# A minibinder against a DUF2226 domain-containing protein

The starting design is a helical minibinder of 92 residues that lies against a mostly helical, acidic face of its target, a DUF2226 domain-containing protein from Syntrophoarchaeum.

Target sequence: MEIDAYRMAGGKLLLTIGRLNIELEEEYANELRKQLEMTEWLEGLLELDEERLDDFREDMLVLITTESEIEMAPREKGLATQFMKGEYTKATLKNILELGMRADIDATRRIVSKYLS

Starting binder: MSKEEIEEYIKQAKEGALAGILDSHYSPRAVNFAKRLFKLAIAMRRLFKRGRYREYEEKLREFEETLPKFRRAGEKDRRIRRALGLPVPKPQ

The two are predicted to dock like this:
């Protein structure tokens, strides 16, 4: 196997790529996992038709605005407003996923998997 | 009403409710009504799209019963904030 990864004691992640060994502290390992997940989600979401994206929009906005109490910075609110109006860009989708994961990561995964299966 | 008119009404209902949730000048009471309206508008859209018109009418009645409560709470918020010289929430 040219690429391998496993968790070490204390939650560290060891990545081996050929002869290269990269050791990530738990915090960075967890963040890498989230970023890889989000990258795959973004690719799939950008390929959905508008009808499915409209349903996804509703589910995410309920999670973020109605079923949670997260704070949004002005930029995050601006992108969320664009998303509310049906603007489905890499920036608006990435923003809504990040807000959703901040609100409830398990709920976000459930919503995403409803549309990407 | 035509199908297109119903769809536009629902769209405006969703957008108005969400704007109410996101306006920082509304009180928690008004925001709670706006949250109910948002969920109702989403249910209305999905039921209407699926041809489940009896259930759509039920949600529409709930929406139209809740809307005046939001408007009364929001008008109270505007009155109080205006009296204090503070920015007021936009009508929805």
């Amino acid at each position: 196997m040219e690429i391998d990864a496993y968790r070490m004691a204390g939650g560290k992640l060891l990545l081996t790529i050929g002869r290269l060994n990269i050791e990530l502290e738990e915090e960075y390992a967890n963040e890498l996992r989230k970023q890889l997940e989000m990258t795959e989600w973004l690719e799939g979401l950008l390929e959905l038709d508008e009808e499915r994206l409209d349903d996804f929009r509703e589910d995410m906005l309920v999670l973020i605005t109605t079923e949670s109490e997260i704070e949004m910075a002005p930029r995050e609110k601006g992108l969320a407003t664009q998303f509310m109006k049906g603007e489905y860009t890499k920036a608006t989708l990435k923003n809504i996923l990040e807000l959703g994961m901040r609100a409830d990561i398990d709920a976000t995964r459930r919503i995403v998997s409803k549309y990407l299966s | 009403m035509s199908k297109e008119e119903i769809e536009e009404y629902i769209k405006q209902a969703k957008e108005g409710a969400l704007a109410g949730i996101l306006d920082s000048h509304y009180s928690p009471r008004a925001v709670n009504f706006a949250k109910r309206l948002f969920k109702l508008a989403i249910a209305m859209r999905r039921l209407f799209k699926r041809g489940r018109y009896r259930e759509y009418e039920e949600k529409l009645r709930e929406f139209e019963e809740t809307l005046p409560k939001f408007r009364r709470a929001g008008e109270k918020d505007r009155r109080i904030r205006r009296a204090l010289g503070l920015p007021v929430p936009k009508p929805q």

On binder helix 1, Leu18, Ile21 and Leu22 gather around target Thr65, while Lys14 pairs with target Glu58. Helix 2 rests Phe38 and Ile42 on the target and extends Lys35, Lys39, Arg45, Arg46 and Lys49 toward its carboxylates.

All structures and effects here come from comparing computed models, and none is measured. Each variant mutates the baseline, meaning the best binder design so far.

## 1. p.Lys35Gln + p.Lys39Arg

Both lysines touch target Thr66, with Lys35 forming a salt bridge to target Glu69 and Lys39 to target Glu67. Following these mutations, the complex shows greatly impaired predicted binding. No reliable placement of the binder emerges. The fit around target Thr66 may suffer, though either mutation could be responsible.

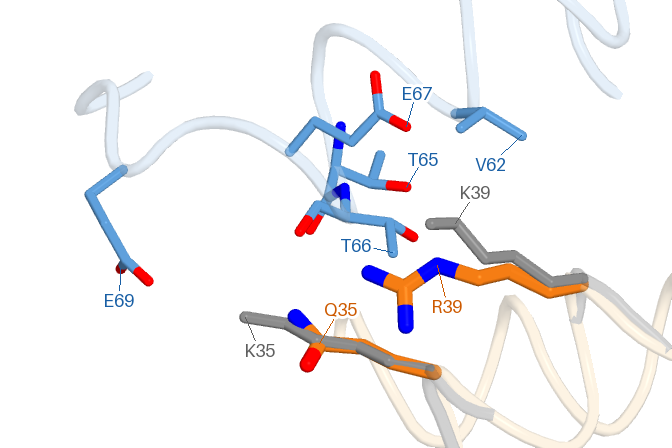
p.Lys35Gln + p.Lys39Arg overlaid on the baseline pose, with old side chains gray, new ones orange, and target residues, including Thr66, Glu67 and Glu69, blue. In every panel, a dashed line is a polar contact in that particular model; the discussion ignores those that don't recur across predictions.

## 2. p.Arg46Leu

Binder Arg46 bridges target Glu58 and Asp59 and hydrogen-bonds to the backbone of target Asp55. What this variant does to predicted binding is reduce it sharply. The binder's position becomes uncertain, plausibly because leucine offers this acidic cluster neither charge nor side-chain hydrogen bonds.

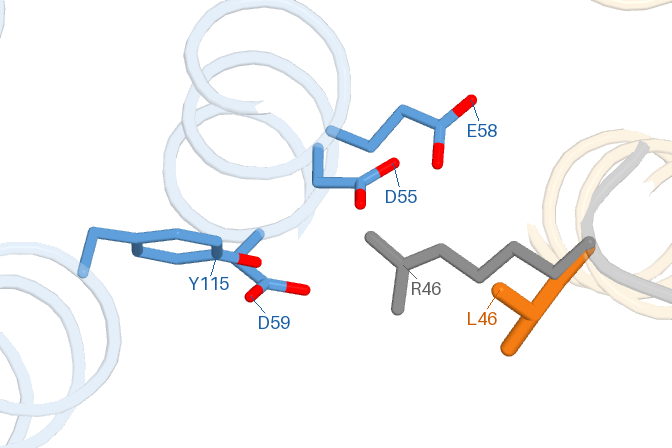
p.Arg46Leu overlaid on the baseline pose, beside target Asp55, Glu58 and Asp59.

## 3. p.Ile42Arg + p.Lys49Asn

Binder Ile42 lies against target Glu58, and binder Lys49 pairs with target Glu51. The effect on the binder's modelled hold: far looser. No dependable pose remains. Arginine may crowd the space isoleucine fills, and asparagine gives up a charge, but their effects cannot be separated here.

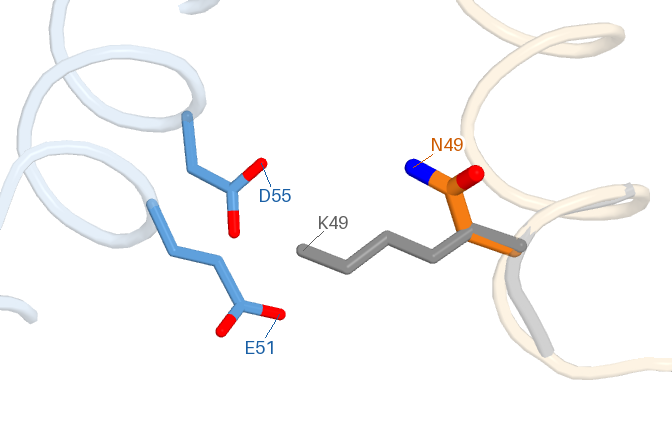
p.Lys49Asn overlaid on the baseline pose, near target Glu51 and Asp55.

## 4. p.His25Tyr + p.Lys39Arg

His25, in a binder loop, has no steady target contact, while Lys39 meets target Thr66 and Glu67. Where both are mutated, predicted affinity drops steeply, and the docking is unresolved. Sharing p.Lys39Arg with variant 1 suggests that charge alone is insufficient there, although neither variant isolates it.

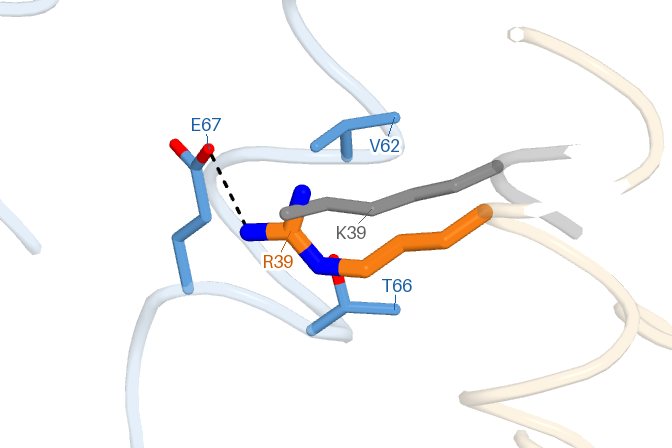
p.Lys39Arg beside target Val62, Thr66 and Glu67.

## 5. p.Arg79Glu

Arg79 sits on binder helix 3 without a lasting target contact. The prediction reads: probably a better binder, and this becomes the baseline. Glu79 makes no steady contact either, so direct contacts do not explain the gain. The charge reversal might ease repulsion within a very basic stretch of the binder.

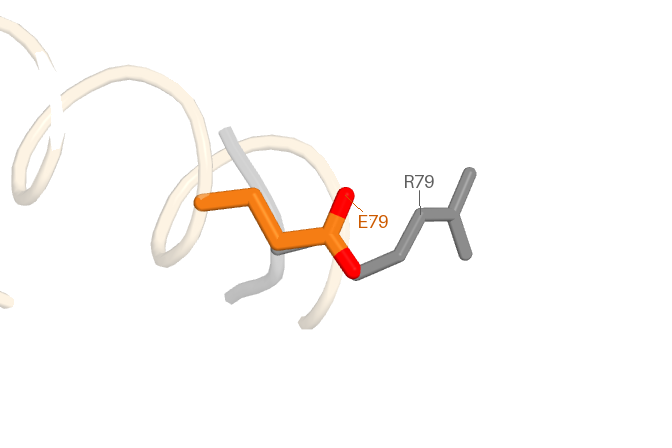
p.Arg79Glu, with no target residue close enough to draw.

## 6. p.Lys35Tyr + p.Arg46Tyr

In the new baseline, binder Lys35 still meets target Thr66 and Glu69, and binder Arg46 forms salt bridges with target Asp55, Glu58 and Asp59. Following the two mutations, modelled binding is severely impaired, with no trustworthy pose. Neutral aromatic rings probably suit these acidic surroundings poorly.

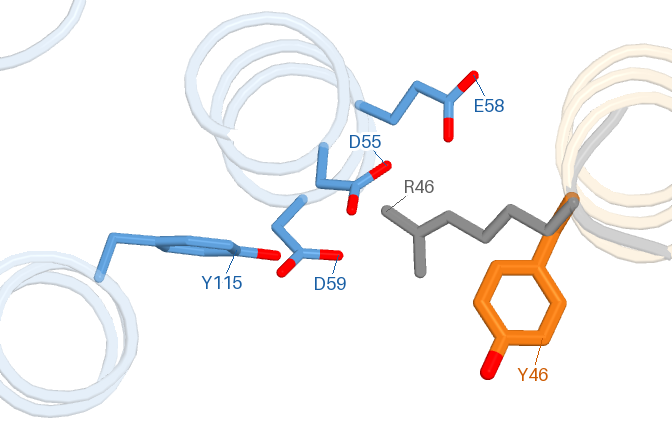
p.Arg46Tyr overlaid on the baseline pose, near target Asp55, Glu58 and Asp59.

## 7. p.Lys35Thr + p.Lys39Trp

Binder Lys35 touches target Thr66 and Glu69, while binder Lys39 now lies across target Val62 and Thr66 and pairs with Glu67. Relative to the baseline, this variant greatly reduces expected binding. Its placement is unclear. Short threonine and bulky tryptophan may be poor substitutes for long, flexible chains.

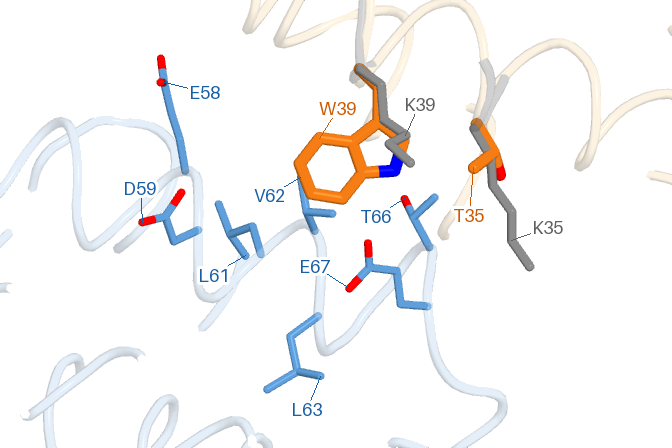
p.Lys35Thr + p.Lys39Trp overlaid on the baseline pose, near target Val62, Thr66 and Glu67.

## 8. p.Lys35Tyr + p.Ile42Arg

The change replaces the lysine beside target Thr66 and Glu69 and the isoleucine against target Glu58. Its predicted effect is a much looser hold, without a settled pose. As in variant 3, arginine at binder position 42 is a suspect, but tyrosine may contribute.

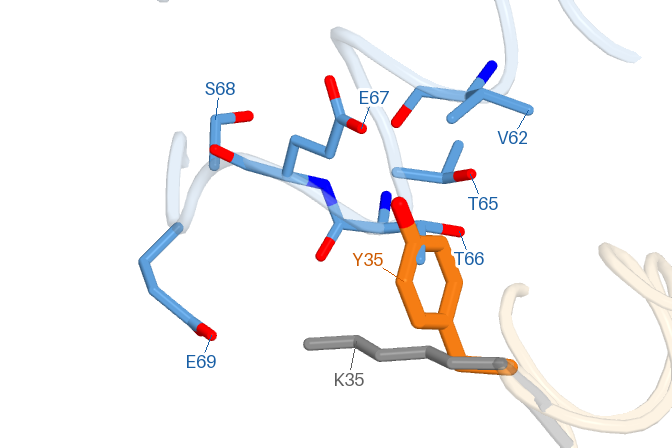
p.Lys35Tyr overlaid on the baseline pose, near target Thr66 and Glu69.

## 9. p.Ile21Asn + p.Leu22Tyr

Binder Ile21 touches target Thr65. Binder Leu22 now rests on target Met72 and makes a backbone hydrogen bond to target Lys77. Where these mutations are made, computed affinity falls far, and no new contacts can be trusted. Polar asparagine, larger tyrosine or both may disrupt the aliphatic packing of helix 1.

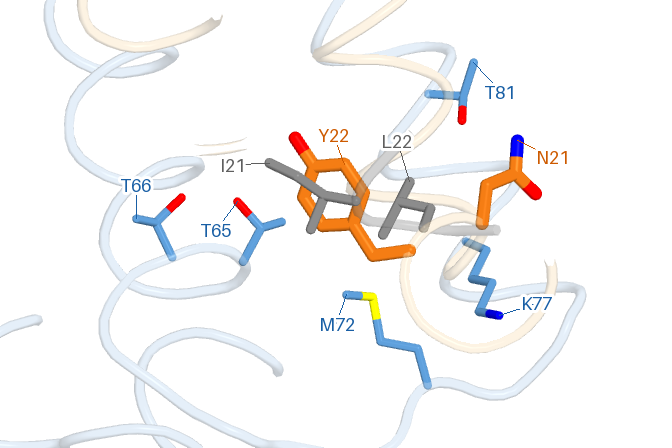
p.Ile21Asn + p.Leu22Tyr overlaid on the baseline pose, near target Thr65, Met72 and Lys77.

## 10. p.Arg46Gln

Binder Arg46 engages target Asp55, Glu58 and Asp59. The computed verdict on glutamine: probably a much worse binder. The complex has no reliable arrangement. Since glutamine can still donate hydrogen bonds, arginine's charge and reach are the likely missing features.

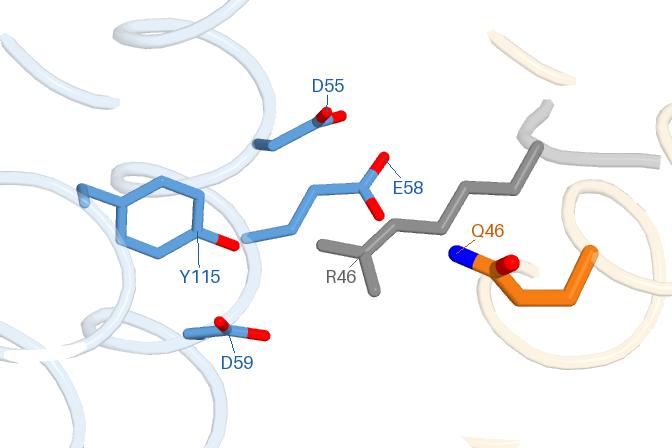
p.Arg46Gln beside target Asp55, Glu58 and Asp59.

## 11. p.Lys35Gln + p.Lys39Tyr

These lysines flank target Thr66 and pair with target Glu69 and Glu67, respectively. Following their replacement, predicted binding is heavily impaired and the pose is undetermined. Losing both charges beside an acidic loop may be costly, as may the altered shapes.

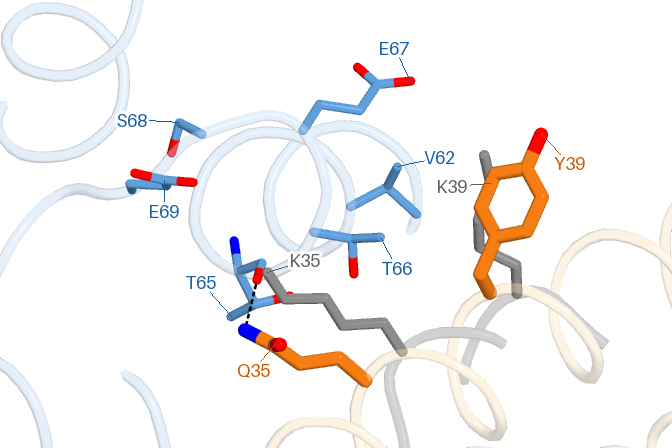
p.Lys35Gln + p.Lys39Tyr near target Thr66, Glu67 and Glu69.

## 12. p.Lys35Ser + p.Phe38Tyr

Binder Lys35 meets target Thr66 and Glu69, and binder Phe38 covers target Leu61 and Val62. What this variant does to modelled binding is reduce it greatly.

Ser35 still touches target Thr66 but lacks the salt bridge, and Tyr38 keeps the ring's partners. Elsewhere, binder Leu18, Lys39 and Lys49 lose their packing against target Thr65, Thr66 and Glu51, respectively. A hydroxyl on a hydrophobic patch could shift the binder, though the shorter serine might also be responsible.

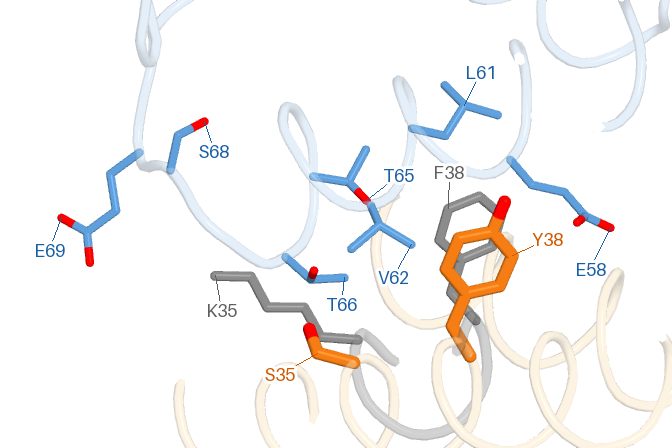
p.Lys35Ser + p.Phe38Tyr near target Leu61, Val62, Thr66 and Glu69.

## 13. p.Arg46Tyr

Tyrosine again replaces the arginine facing target Asp55, Glu58 and Asp59, this time alone. The effect on the predicted hold: far looser, with no credible docking. This mutation could therefore account for variant 6 by itself, probably by leaving the clustered carboxylates without their shared positive partner.

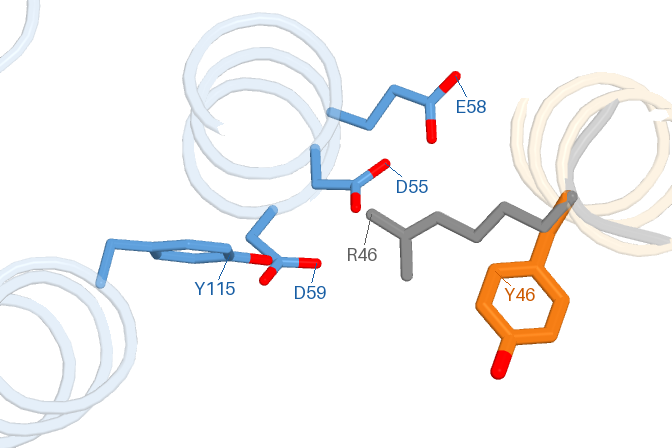
p.Arg46Tyr overlaid on the baseline pose, near target Asp55, Glu58, Asp59 and Tyr115.

## 14. p.Arg45Tyr

Binder Arg45 forms salt bridges with target Asp55 and Glu58 and lies against the latter. Where tyrosine takes its place, expected affinity plunges and the binder's position is ill defined. The acidic cluster appears to need both neighbouring arginines.

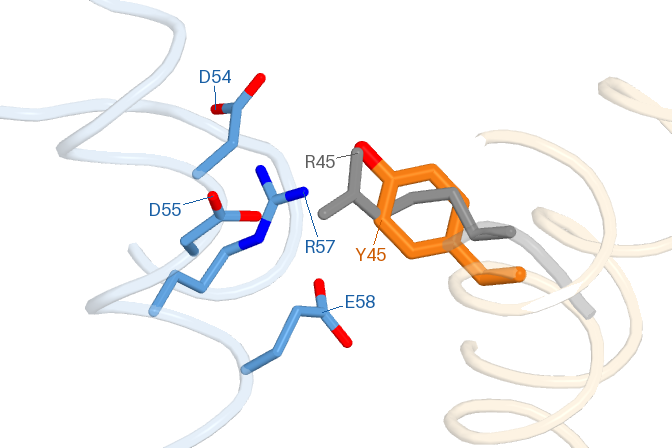
p.Arg45Tyr beside target Asp54, Asp55, Arg57 and Glu58.

## 15. p.Gly20Ala + p.Glu64Leu

Neither Gly20 on binder helix 1 nor Glu64 on helix 3 has a steady target contact. The prediction for the pair: probably a better binder. Both mutations join p.Arg79Glu in the baseline.

The new residues also lack steady contacts, but binder Arg46 gains packing against target Asp55, and binder Arg50 gains a salt bridge to it. Binder Lys14 no longer sits near the like charge of target Arg57. Binder Lys35 loses its bridge to target Glu69, and binder Lys49 its packing against target Glu51, so those interactions seem dispensable. Alanine favors helices more than glycine does, and leucine may improve internal packing, but neither can be credited alone.

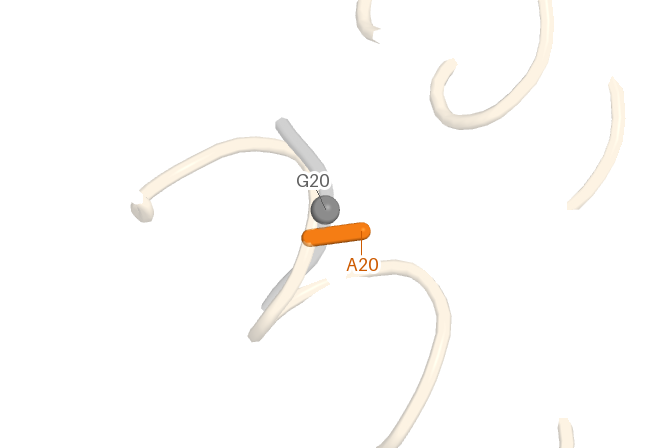
p.Gly20Ala, with no target residue close enough to draw.

## 16. p.Ile42Val

Binder Ile42 rests against target Glu58. Following its shortening to valine, the complex shows essentially unchanged predicted binding, and the baseline keeps isoleucine. Val42 preserves the contact, probably because it is similarly compact and branched. Binder Lys39 loses its salt bridge to target Glu67 at little apparent cost.

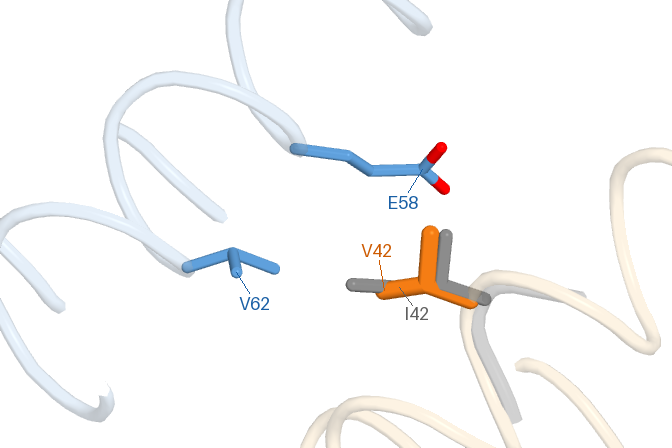
p.Ile42Val beside target Glu58 and Val62.

## 17. p.Ile42Arg

Here the only mutation puts arginine in place of the isoleucine touching target Glu58. Relative to the baseline, it reduces computed binding drastically, leaving no convincing pose. Size seems to outweigh charge complementarity at this position, which could be enough to explain variants 3 and 8.

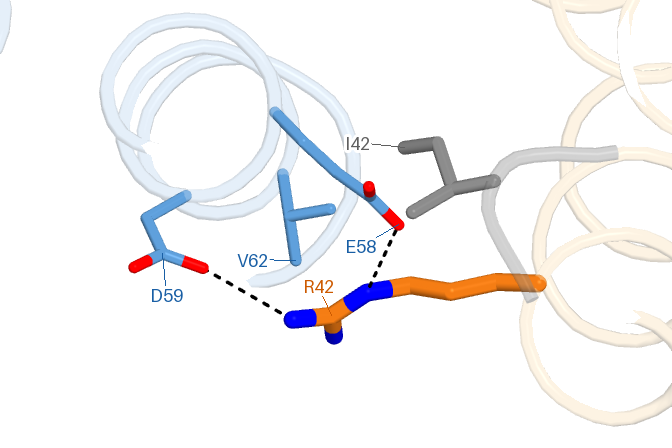
p.Ile42Arg beside target Glu58, Asp59 and Val62.

## 18. p.Ile21Tyr + p.Leu22Val

Binder Ile21 touches target Thr65, while binder Leu22 lies against target Met72 and Lys77, with a backbone hydrogen bond to the latter. The change makes the modelled hold much looser and the placement unreliable. Together with variant 9, this suggests that shape matters at one or both positions.

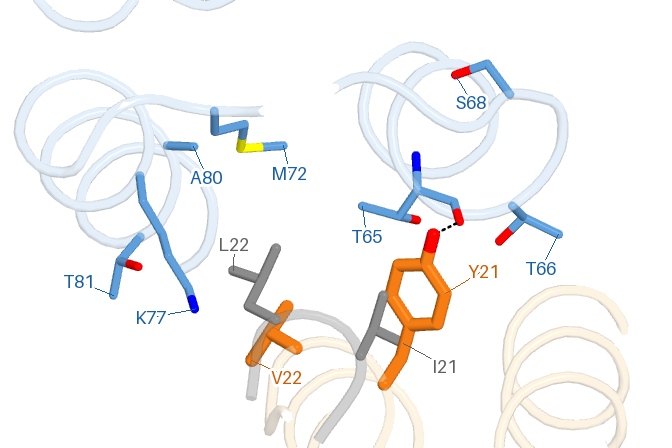
p.Ile21Tyr + p.Leu22Val near target Thr65, Met72 and Lys77.

## 19. p.Ile42Tyr

An aromatic ring replaces the isoleucine against target Glu58. The computed verdict: probably a far worse binder. Tyr42 touches target Glu58, Asp59 and Val62 and hydrogen-bonds to Asp59. However, binder Leu22 loses its contacts with target Lys77, and binder Phe38 loses target Met84. The ring may wedge the partners apart, so local gains can accompany a poorer overall fit.

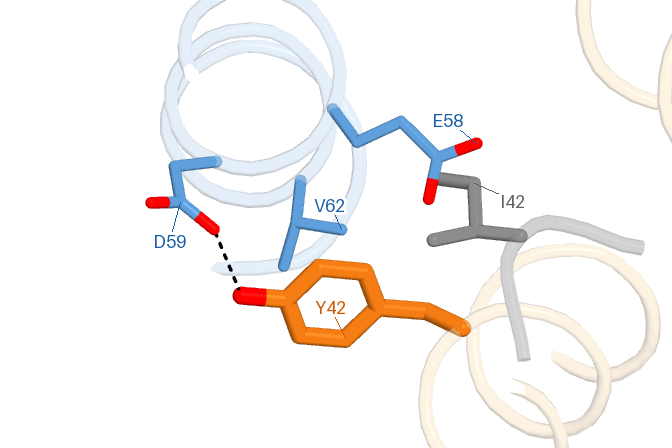
p.Ile42Tyr beside target Glu58, Asp59 and Val62.

## The best design and what the target wants

The best design carries p.Gly20Ala + p.Glu64Leu + p.Arg79Glu and is predicted to bind far better than the start.

Final binder: MSKEEIEEYIKQAKEGALAAILDSHYSPRAVNFAKRLFKLAIAMRRLFKRGRYREYEEKLREFLETLPKFRRAGEKDREIRRALGLPVPKPQ

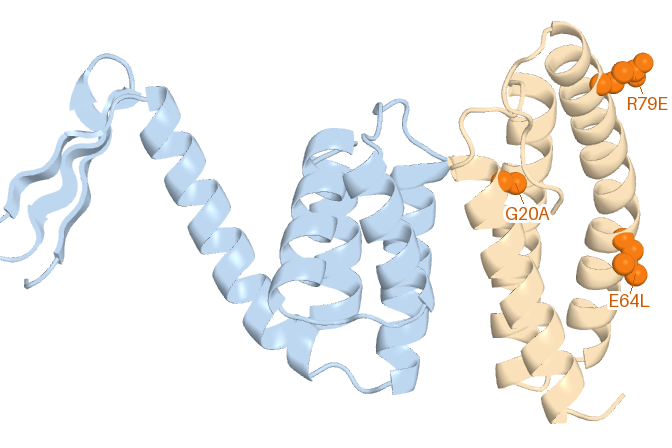
The final complex, with the target pale blue, the binder pale orange and side chains that differ from the start as orange spheres.

The predictions favor arginines at binder positions 45 and 46, facing the acidic cluster of target Asp55, Glu58 and Asp59, with support from binder Lys14 and Arg50. Position 42 suits compact isoleucine or valine. The gains come from mutations without steady target contacts, perhaps by supporting the binder's fold.

The predictions also favor keeping binder Phe38 over target Leu61, Val62 and Met84, aliphatic residues at 21 and 22 against target Thr65, Met72 and Lys77, and lysines at 35 and 39 beside target Thr66, although this evidence comes only from paired mutations. They argue against neutral replacements at binder positions 45 and 46, and against long or bulky side chains at 42, even those offering an attractive charge or an extra hydrogen bond.